Substitutions in a minibinder against a Sce7726 family protein

The target was a Sce7726 family protein from Bacilli, possibly a single domain of it.

Target sequence: MIYVKKLDDNEIRTALITRLSTYKDCKIYEEVTVPSGKARADIVSVNGHVVAYEIKSDYDSIKRLETQIPEYDRNFEMNYIVVGAKFEESISNFVPEYWGIILVRKTRLNTIRLSFIRKAKLNPKLSFTDFLSLLSSNEIKKIATKGKYLEKHLKSSEVRKLFKQDIVKKLDENLSNSIKKSLKKQVRLSLKS

Starting minibinder, 82 residues: SSSSSAANRRLAHEREPSPNELAIKAVVRRIRELLDQGNEEAAKRLLQRLIDRATDPELRDMLKQLYDILVFDIGDFFLDDQ

Predicted starting complex, target first:
């Protein structure tokens, strides 16, 4: 077993951001508050799917994780828990099997390494309306009008006058699952640009 | 101004990238160009030079991590879909 120093939140965050920066055309967001206001994701990346990362450093407790997981599941297409050595052996017992697990270690030589112990799977509990609500009102209006997703129901001028929550609700109520998949792709492209 | 930037955020609440994060993205762009030319050794030399010259400890640690990725996980520079 390699001797490993404890890592704090900033060390893990910095290492994760640096690793994600090596991915081609990866957009990185930090300290993202979910639409409900009940959780804040440490890191969100967009390189295909919208992926959130929860950091639990060697100085943290995982007690709040139970309440955080449902909020992450409603909003993000894939989720990772990101831990140092303290939680390496136990963390799989505290997250759903579709969550990924990233281990971060810093050796005596100050070399930082990230290991994808388990890749995240698509989150089966994603809320369509909460996912769309990640976008601002302006972005939702642009997507809905440009893509003509509500053209059978409303003129573009009428869509632009609605509150975001009303637009999102109408999209959820009036679109087939096939069209919702297309709309989720447009959301990902908007967040990446 | 900060109020204008906050009003245009795509996500409900996020913070701006730090200068070190922006610097790392610029370095990665240059590394990718060198790797696309097949010049892995030039990429390593560039990172070593940057590590040697960095005075900010956080930036130096980020650059050392990039070097480790270049040596042991070079495929990460070519991932474009997660």
């Amino acid at each position: 077993m390699i001797y490993v120093k404890k890592l704090d939140d900033n060390e893990i965050r910095t290492a994760l951001i640096t690793r994600l920066s090596t991915y081609k055309d990866c957009k990185i967001y930090e300290e993202v508050t979910v639409p409900s206001g009940k959780a804040r994701a440490d890191i969100v990346s967009v390189n295909g799917h919208v992926v959130a990362y929860e950091i639990k450093s060697d100085y943290d407790s995982i007690k709040r994780l139970e309440t955080q997981i449902p909020e992450y599941d409603r909003n993000f297409e894939m989720n990772y828990i990101v831990v140092g050595a303290k939680f390496e052996e136990s963390i799989s017992n505290f997250v759903p099997e579709y969550w990924g697990i990233i281990l971060v270690r810093k050796t005596r030589l100050n070399t930082i390494r990230l290991s994808f112990i388990r890749k995240a799977k698509l989150n089966p509990k994603l809320s369509f309306t909460d996912f769309l609500s990640l976008l601002s009102s302006n972005e939702i209006k642009k997507i809905a009008t440009k893509g003509k997703y509500l053209e059978k129901h409303l003129k573009s001028s009428e869509v632009r006058k609605l509150f975001k929550q009303d637009i999102v609700k109408k999209l959820d109520e009036n679109l087939s699952n096939s069209i919702k998949k297309s709309l989720k792709k447009q959301v990902r492209l908007s967040l990446k640009s | 101004s900060s109020s204008s930037s906050a009003a245009n955020r795509r996500l409900a609440h996020e913070r701006e990238p730090s200068p070190n994060e922006l610097a790392i993205k610029a370095v990665v762009r240059r590394i990718r160009e060198l790797l696309d030319q097949g010049n892995e050794e030039a990429a390593k030399r560039l990172l070593q030079r940057l590590i040697d010259r960095a005075t900010d400890p956080e930036l130096r640690d980020m650059l050392k991590q990039l070097y480790d990725i270049l040596v042991f996980d070079i495929g990460d520079f070519f991932l474009d879909d997660q």

The site centered on a target helix bearing Thr14, Thr18, Arg19 and Thr22, with neighboring strands and a hydrophobic patch around Leu134. The binder set its second, fourth and fifth helices against that helix and reached the patch with an early loop. All structures and binding effects here were computed, and none has been tested experimentally.

The first variant, D76A, replaced a fifth-helix aspartate that formed a salt bridge with target Arg19. The edited binder was predicted to bind much more strongly. Ala76 made a backbone hydrogen bond to target Thr22, so a small, helix-friendly residue may have let this segment settle better. This became the best design so far, and D76A was carried forward.

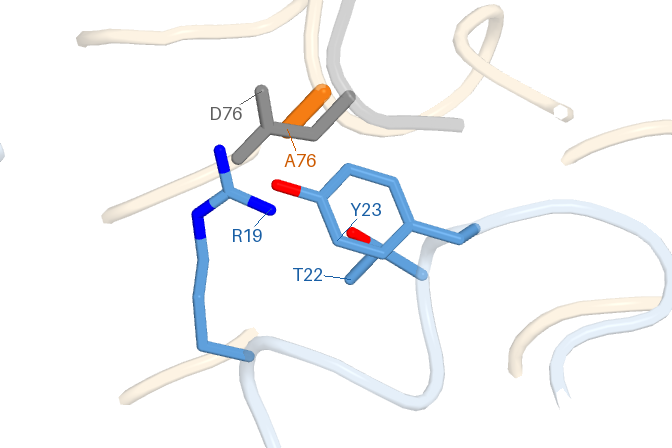
D76A beside target Arg19, Thr22 and Tyr23, with the old side chain gray, the new one orange and target residues blue. Throughout, dashed lines are the polar contacts of just the one model drawn; the text follows the consensus of the predictions, so the two can differ.

Next came E21M, Q65Y and D73W. Binder Glu21 had touched target Ile17, Gln65 had hydrogen-bonded to the backbone of target Ala15, and Asp73 had paired with target Arg19. The set was a large predicted loss for binding. All three new side chains found packing, but both polar links disappeared and the binder shifted, suggesting that bulk was a poor replacement.

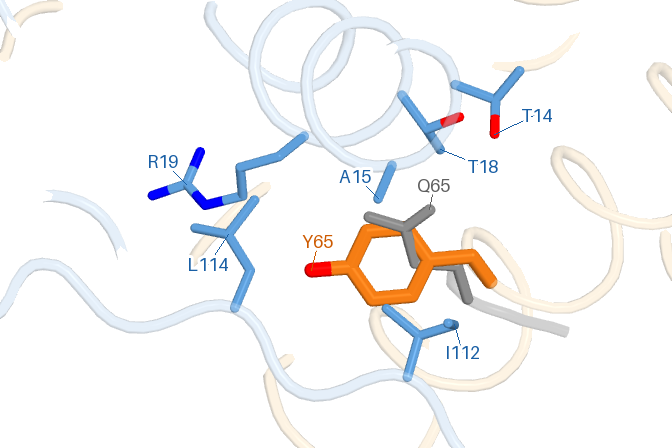
Q65Y near target Ala15, Thr18 and Ile112.

R10I, H13G and D68N changed two early-loop residues and one in the fourth helix. Binder Arg10 and Asp68 had formed salt bridges with target Glu139 and Arg113, while His13 only grazed the target. The modeled interface was much worse than that of the best design so far. Binder Ile10 reached the hydrophobic patch, which apparently could not repay two lost charge pairs.

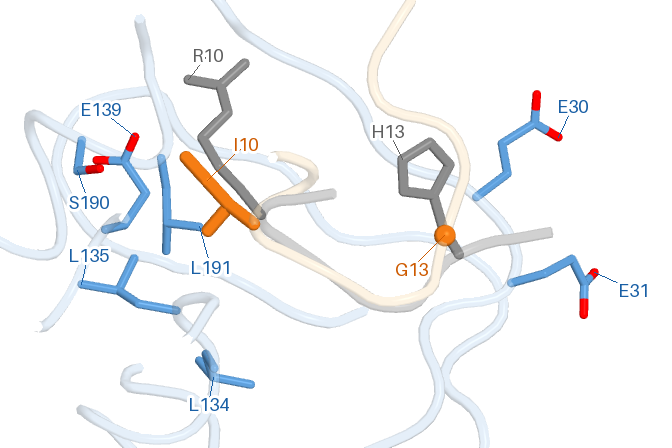
R10I and H13G near target Glu30, Leu134 and Glu139.

M62L altered a fourth-helix methionine resting on target Thr14. It was predicted to destabilize the complex greatly. Leucine kept that contact, but links elsewhere went, including the hydrogen bond from binder Glu58 to the same threonine. In this background, the branched side chain may have disturbed the helix's seating.

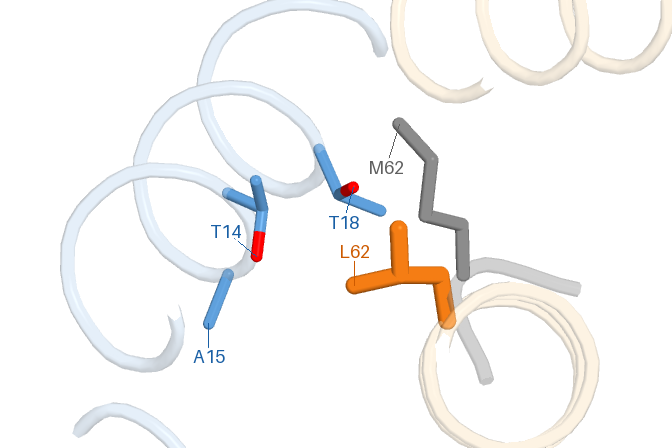
M62L beside target Thr14, Ala15 and Thr18.

E21I replaced the second-helix glutamate lying against target Ile17, near the like charge of target Glu30. Here, predicted binding got worse. Isoleucine removed the repulsion and reached target Ile28, but the binder moved and its Glu58 lost the bond to target Thr14, perhaps outweighing the local benefit.

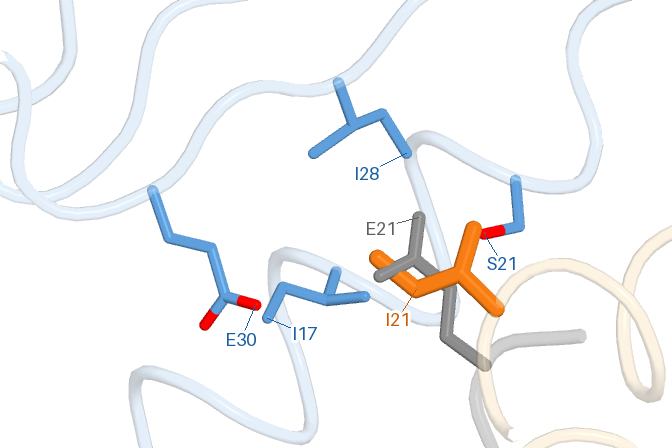
E21I among target Ile17, Ile28 and Glu30.

Q65N shortened the fourth-helix glutamine that contacted target Ala15 and Thr18. This binder was expected to bind less strongly. Asparagine hydrogen-bonded to the backbone of target Ile112 instead, probably lacking the reach to keep glutamine's hold on the central helix.

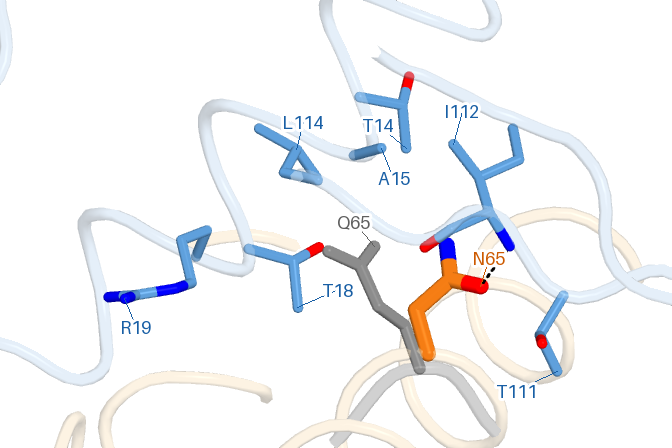
Q65N with target Ala15, Thr18 and Ile112.

E58R reversed the charge of the fourth-helix residue that both leaned on and hydrogen-bonded to target Thr14. It was a large computed loss. Arginine kept the bond without the packing, and binder Gln65 switched from target Ala15 to Ile112, so the longer side chain may have displaced its neighbors.

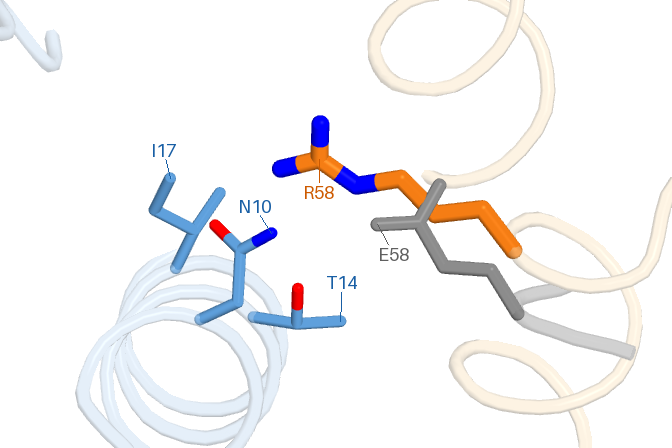
E58R near target Asn10, Thr14 and Ile17.

R32K, L79M and D81E were conservative substitutions at residues touching target Lys24, Tyr23 and Asn47, respectively. The predicted interface was poorer. Binder Lys32 retained a bond to the target Thr22 backbone and Met79 stayed on target Tyr23, but the other two contacts faded. Small losses of fit may have added up.

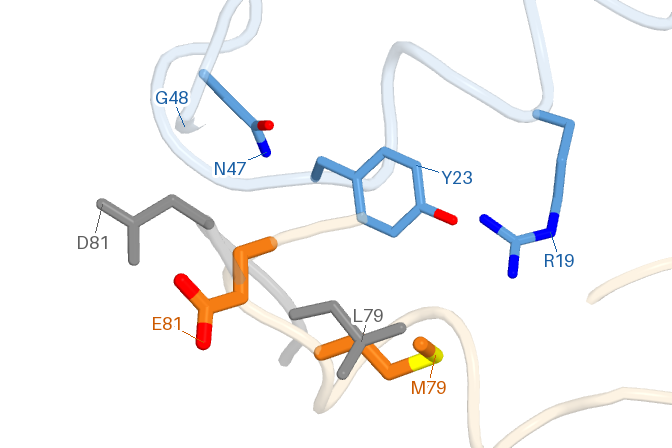
L79M and D81E near target Tyr23 and Asn47.

R32Q, M62R and F72Q changed residues that bonded to target Thr22, rested on target Thr14 and brushed target Arg113, respectively. Together they strongly destabilized the modeled complex. Those contacts survived, and binder Arg62 added a hydrogen bond to target Thr18. The cost may have come from placing a charge between the helices, or from contacts lost at binder Glu21 and Glu58.

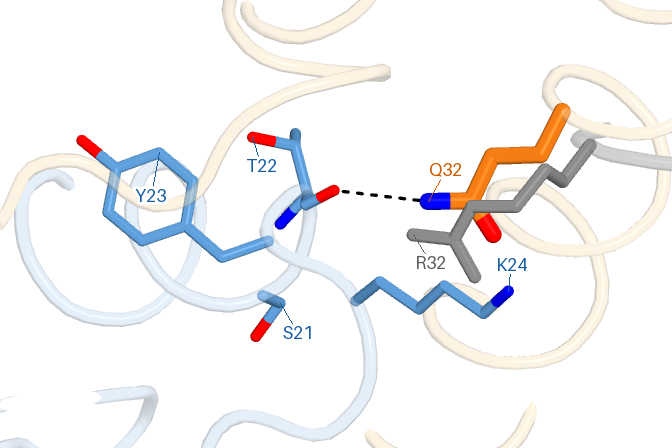
R32Q beside target Ser21, Thr22 and Lys24.

E14L, R15L and V28T followed. Binder Glu14 had no lasting partner, Arg15 paired with target Glu30, and Val28 sat against target Ser21. Predicted binding got much worse. The binder could not be placed reliably, so blaming the removed charge or the more polar threonine would be conjecture.

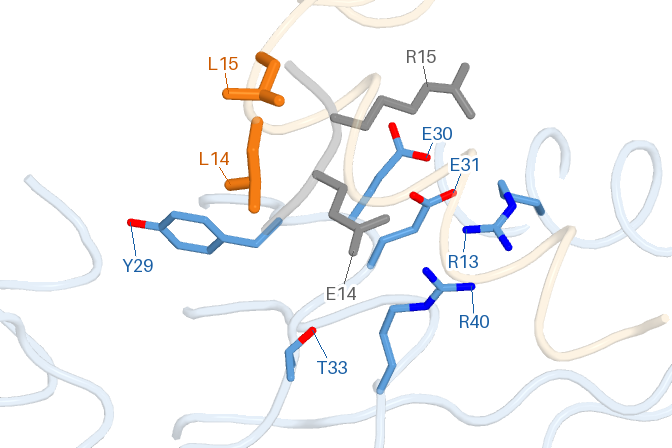
E14L and R15L, laid onto the earlier design's pose, near target Tyr29, Glu30 and Glu31.

R10V, E58R and D81G replaced residues contacting target Glu139, Thr14 and Asn47, respectively. This variant was predicted to bind far less strongly. Binder Val10 found target Leu134 and Leu135, but the salt bridge was gone and the binder shifted. E58R had been harmful alone and plausibly contributed.

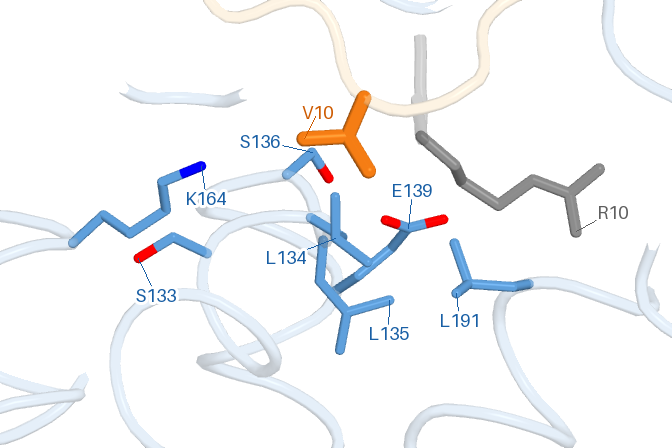
R10V near target Leu134, Leu135 and Glu139.

L66Q put an amide where a fourth-helix leucine covered target Thr18. It was a severe loss for predicted binding. No dependable bound arrangement emerged. The leucine may have supplied essential nonpolar packing, for the interface or for the binder's own fold.

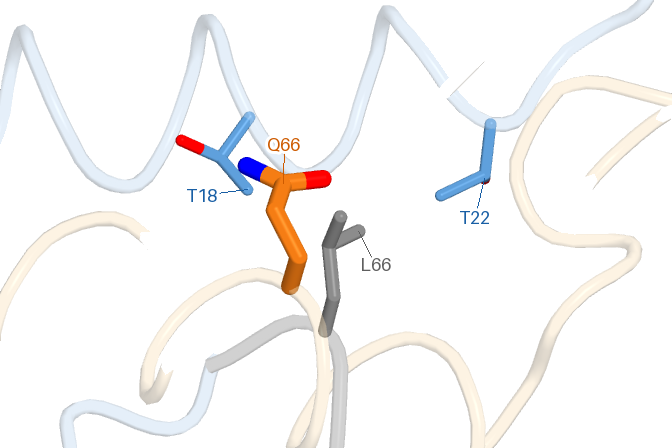
L66Q, laid onto the earlier design's pose, beside target Thr18 and Thr22.

E21I, M62L and F72H were then combined, at residues that touched target Ile17, touched target Thr14 and skimmed target Arg113. The computed interface was better than that of the best design so far. Binder Ile21 and Leu62 now both met target Thr14, binder Ile24 reached target Thr18, and binder Glu58 bonded to target Asn10. Since E21I and M62L had each hurt alone, they may have packed cooperatively, though the still peripheral binder His72 could also have mattered. All three were carried forward.

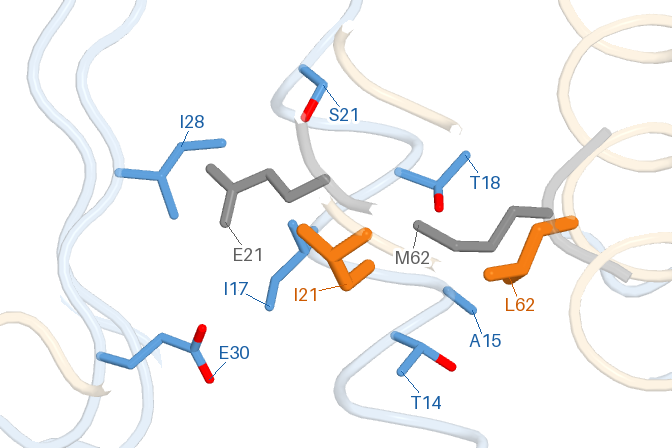
E21I and M62L around target Thr14, Ile17 and Thr18.

On that background, V28A, E58R and D73E changed the partners of target Ser21, Asn10 and Arg19. They were predicted to destabilize the complex markedly. Binder Ala28 and Glu73 kept their contacts, but Arg58 found no stable partner. The binder shifted and its Leu11 lost much of the hydrophobic patch, a likely source of the cost.

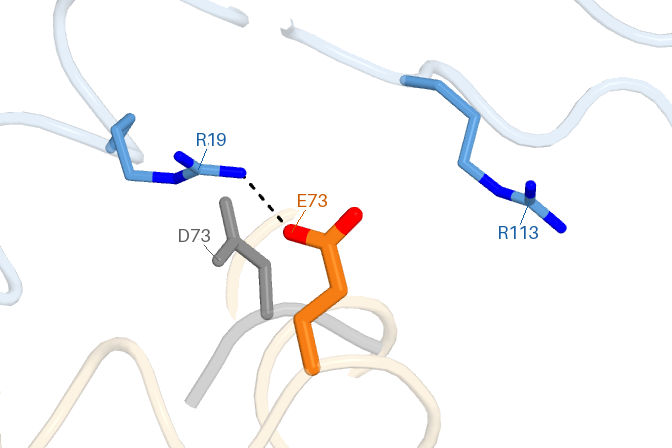
D73E near target Arg19 and Arg113, with the old binder laid onto the new pose.

E58R, Q65N and Q82P altered the residues bonded to target Asn10 and Ala15, plus the free final residue. Modeled binding declined. Binder Arg58 paired with target Glu30 and Pro82 met target Leu20 and Tyr23, but the binder moved and its Ile21 left the central helix. The new contacts apparently did not compensate.

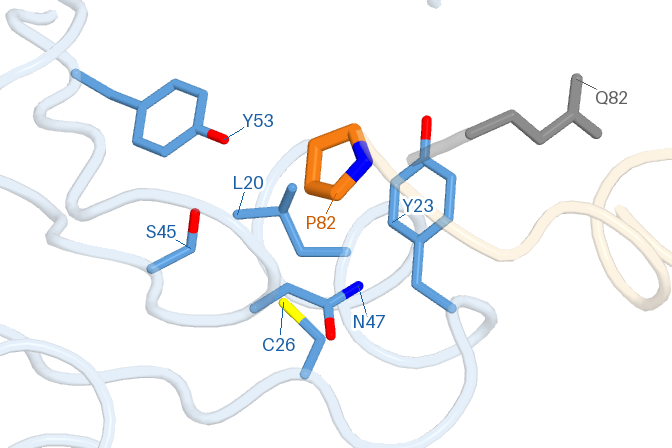
Q82P near target Leu20 and Tyr23, with the old binder laid onto the new pose.

S4E, Q65N and D81G changed an unengaged first-helix serine, the glutamine on target Ala15, and a tail aspartate sharing a backbone hydrogen bond with target Asn47. The result was expected to bind much more weakly. Binder Asn65 turned to target Ile112, and the shifted binder lost contacts with target Asn10, Thr14 and Thr18, probably loosening the center of the interface.

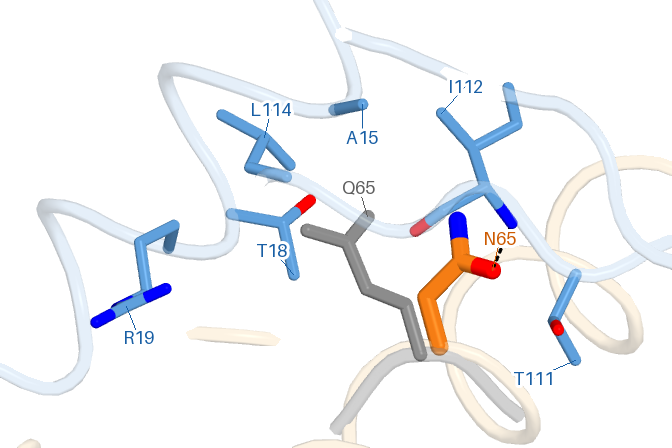
Q65N among target Ala15, Thr18 and Ile112.

Q82P alone replaced the terminal glutamine, which had no persistent contact. It was a predicted loss for binding. Proline lay against target Tyr23 and Phe116, and the tail gained hydrogen bonds, so the contacts did not explain the result.

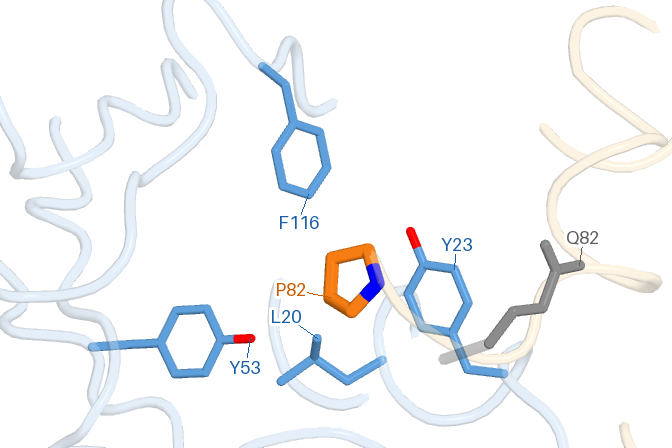
Q82P near target Tyr23 and Phe116, with the old binder laid onto the new pose.

The best design overall carried E21I, M62L, F72H and D76A. It had a confidently modeled interface and was predicted to bind far better than the start.

Final sequence: SSSSSAANRRLAHEREPSPNILAIKAVVRRIRELLDQGNEEAAKRLLQRLIDRATDPELRDLLKQLYDILVHDIGAFFLDDQ

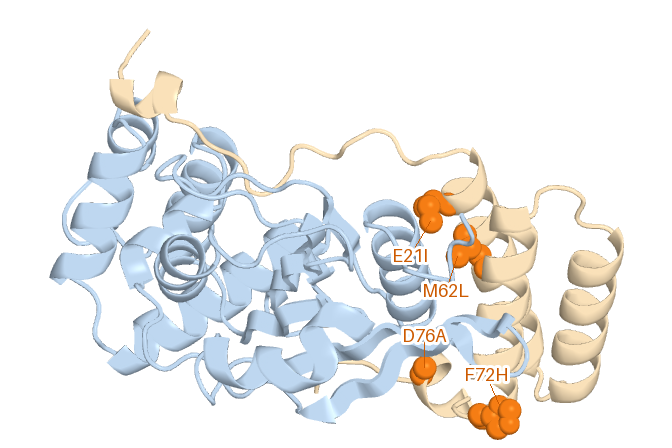
The final complex, with the target pale blue, the binder pale orange and the changed side chains as orange spheres.

The predictions favored nonpolar cover along the target's central helix, supplied by binder Ile21, Ile24, Val28, Leu62, Leu66, Ile69 and Phe77, with alanine at 76. Ile21 and Leu62 were favored only in combination, alongside His72. At the edges, binder Leu11 occupied the hydrophobic patch and Leu79 rested on target Tyr23.

The favored polar pattern kept binder Glu58 and Gln65 for hydrogen bonds, Asp68 and Asp73 opposite target arginines, Arg32 against target backbone, and Arg15 facing target glutamates. The models argued against arginine at binder position 58, asparagine at 65, glutamine at 66 and proline at 82, and against sets that traded salt bridges for hydrophobic bulk. New contacts seldom paid when they pulled the binder out of its seat.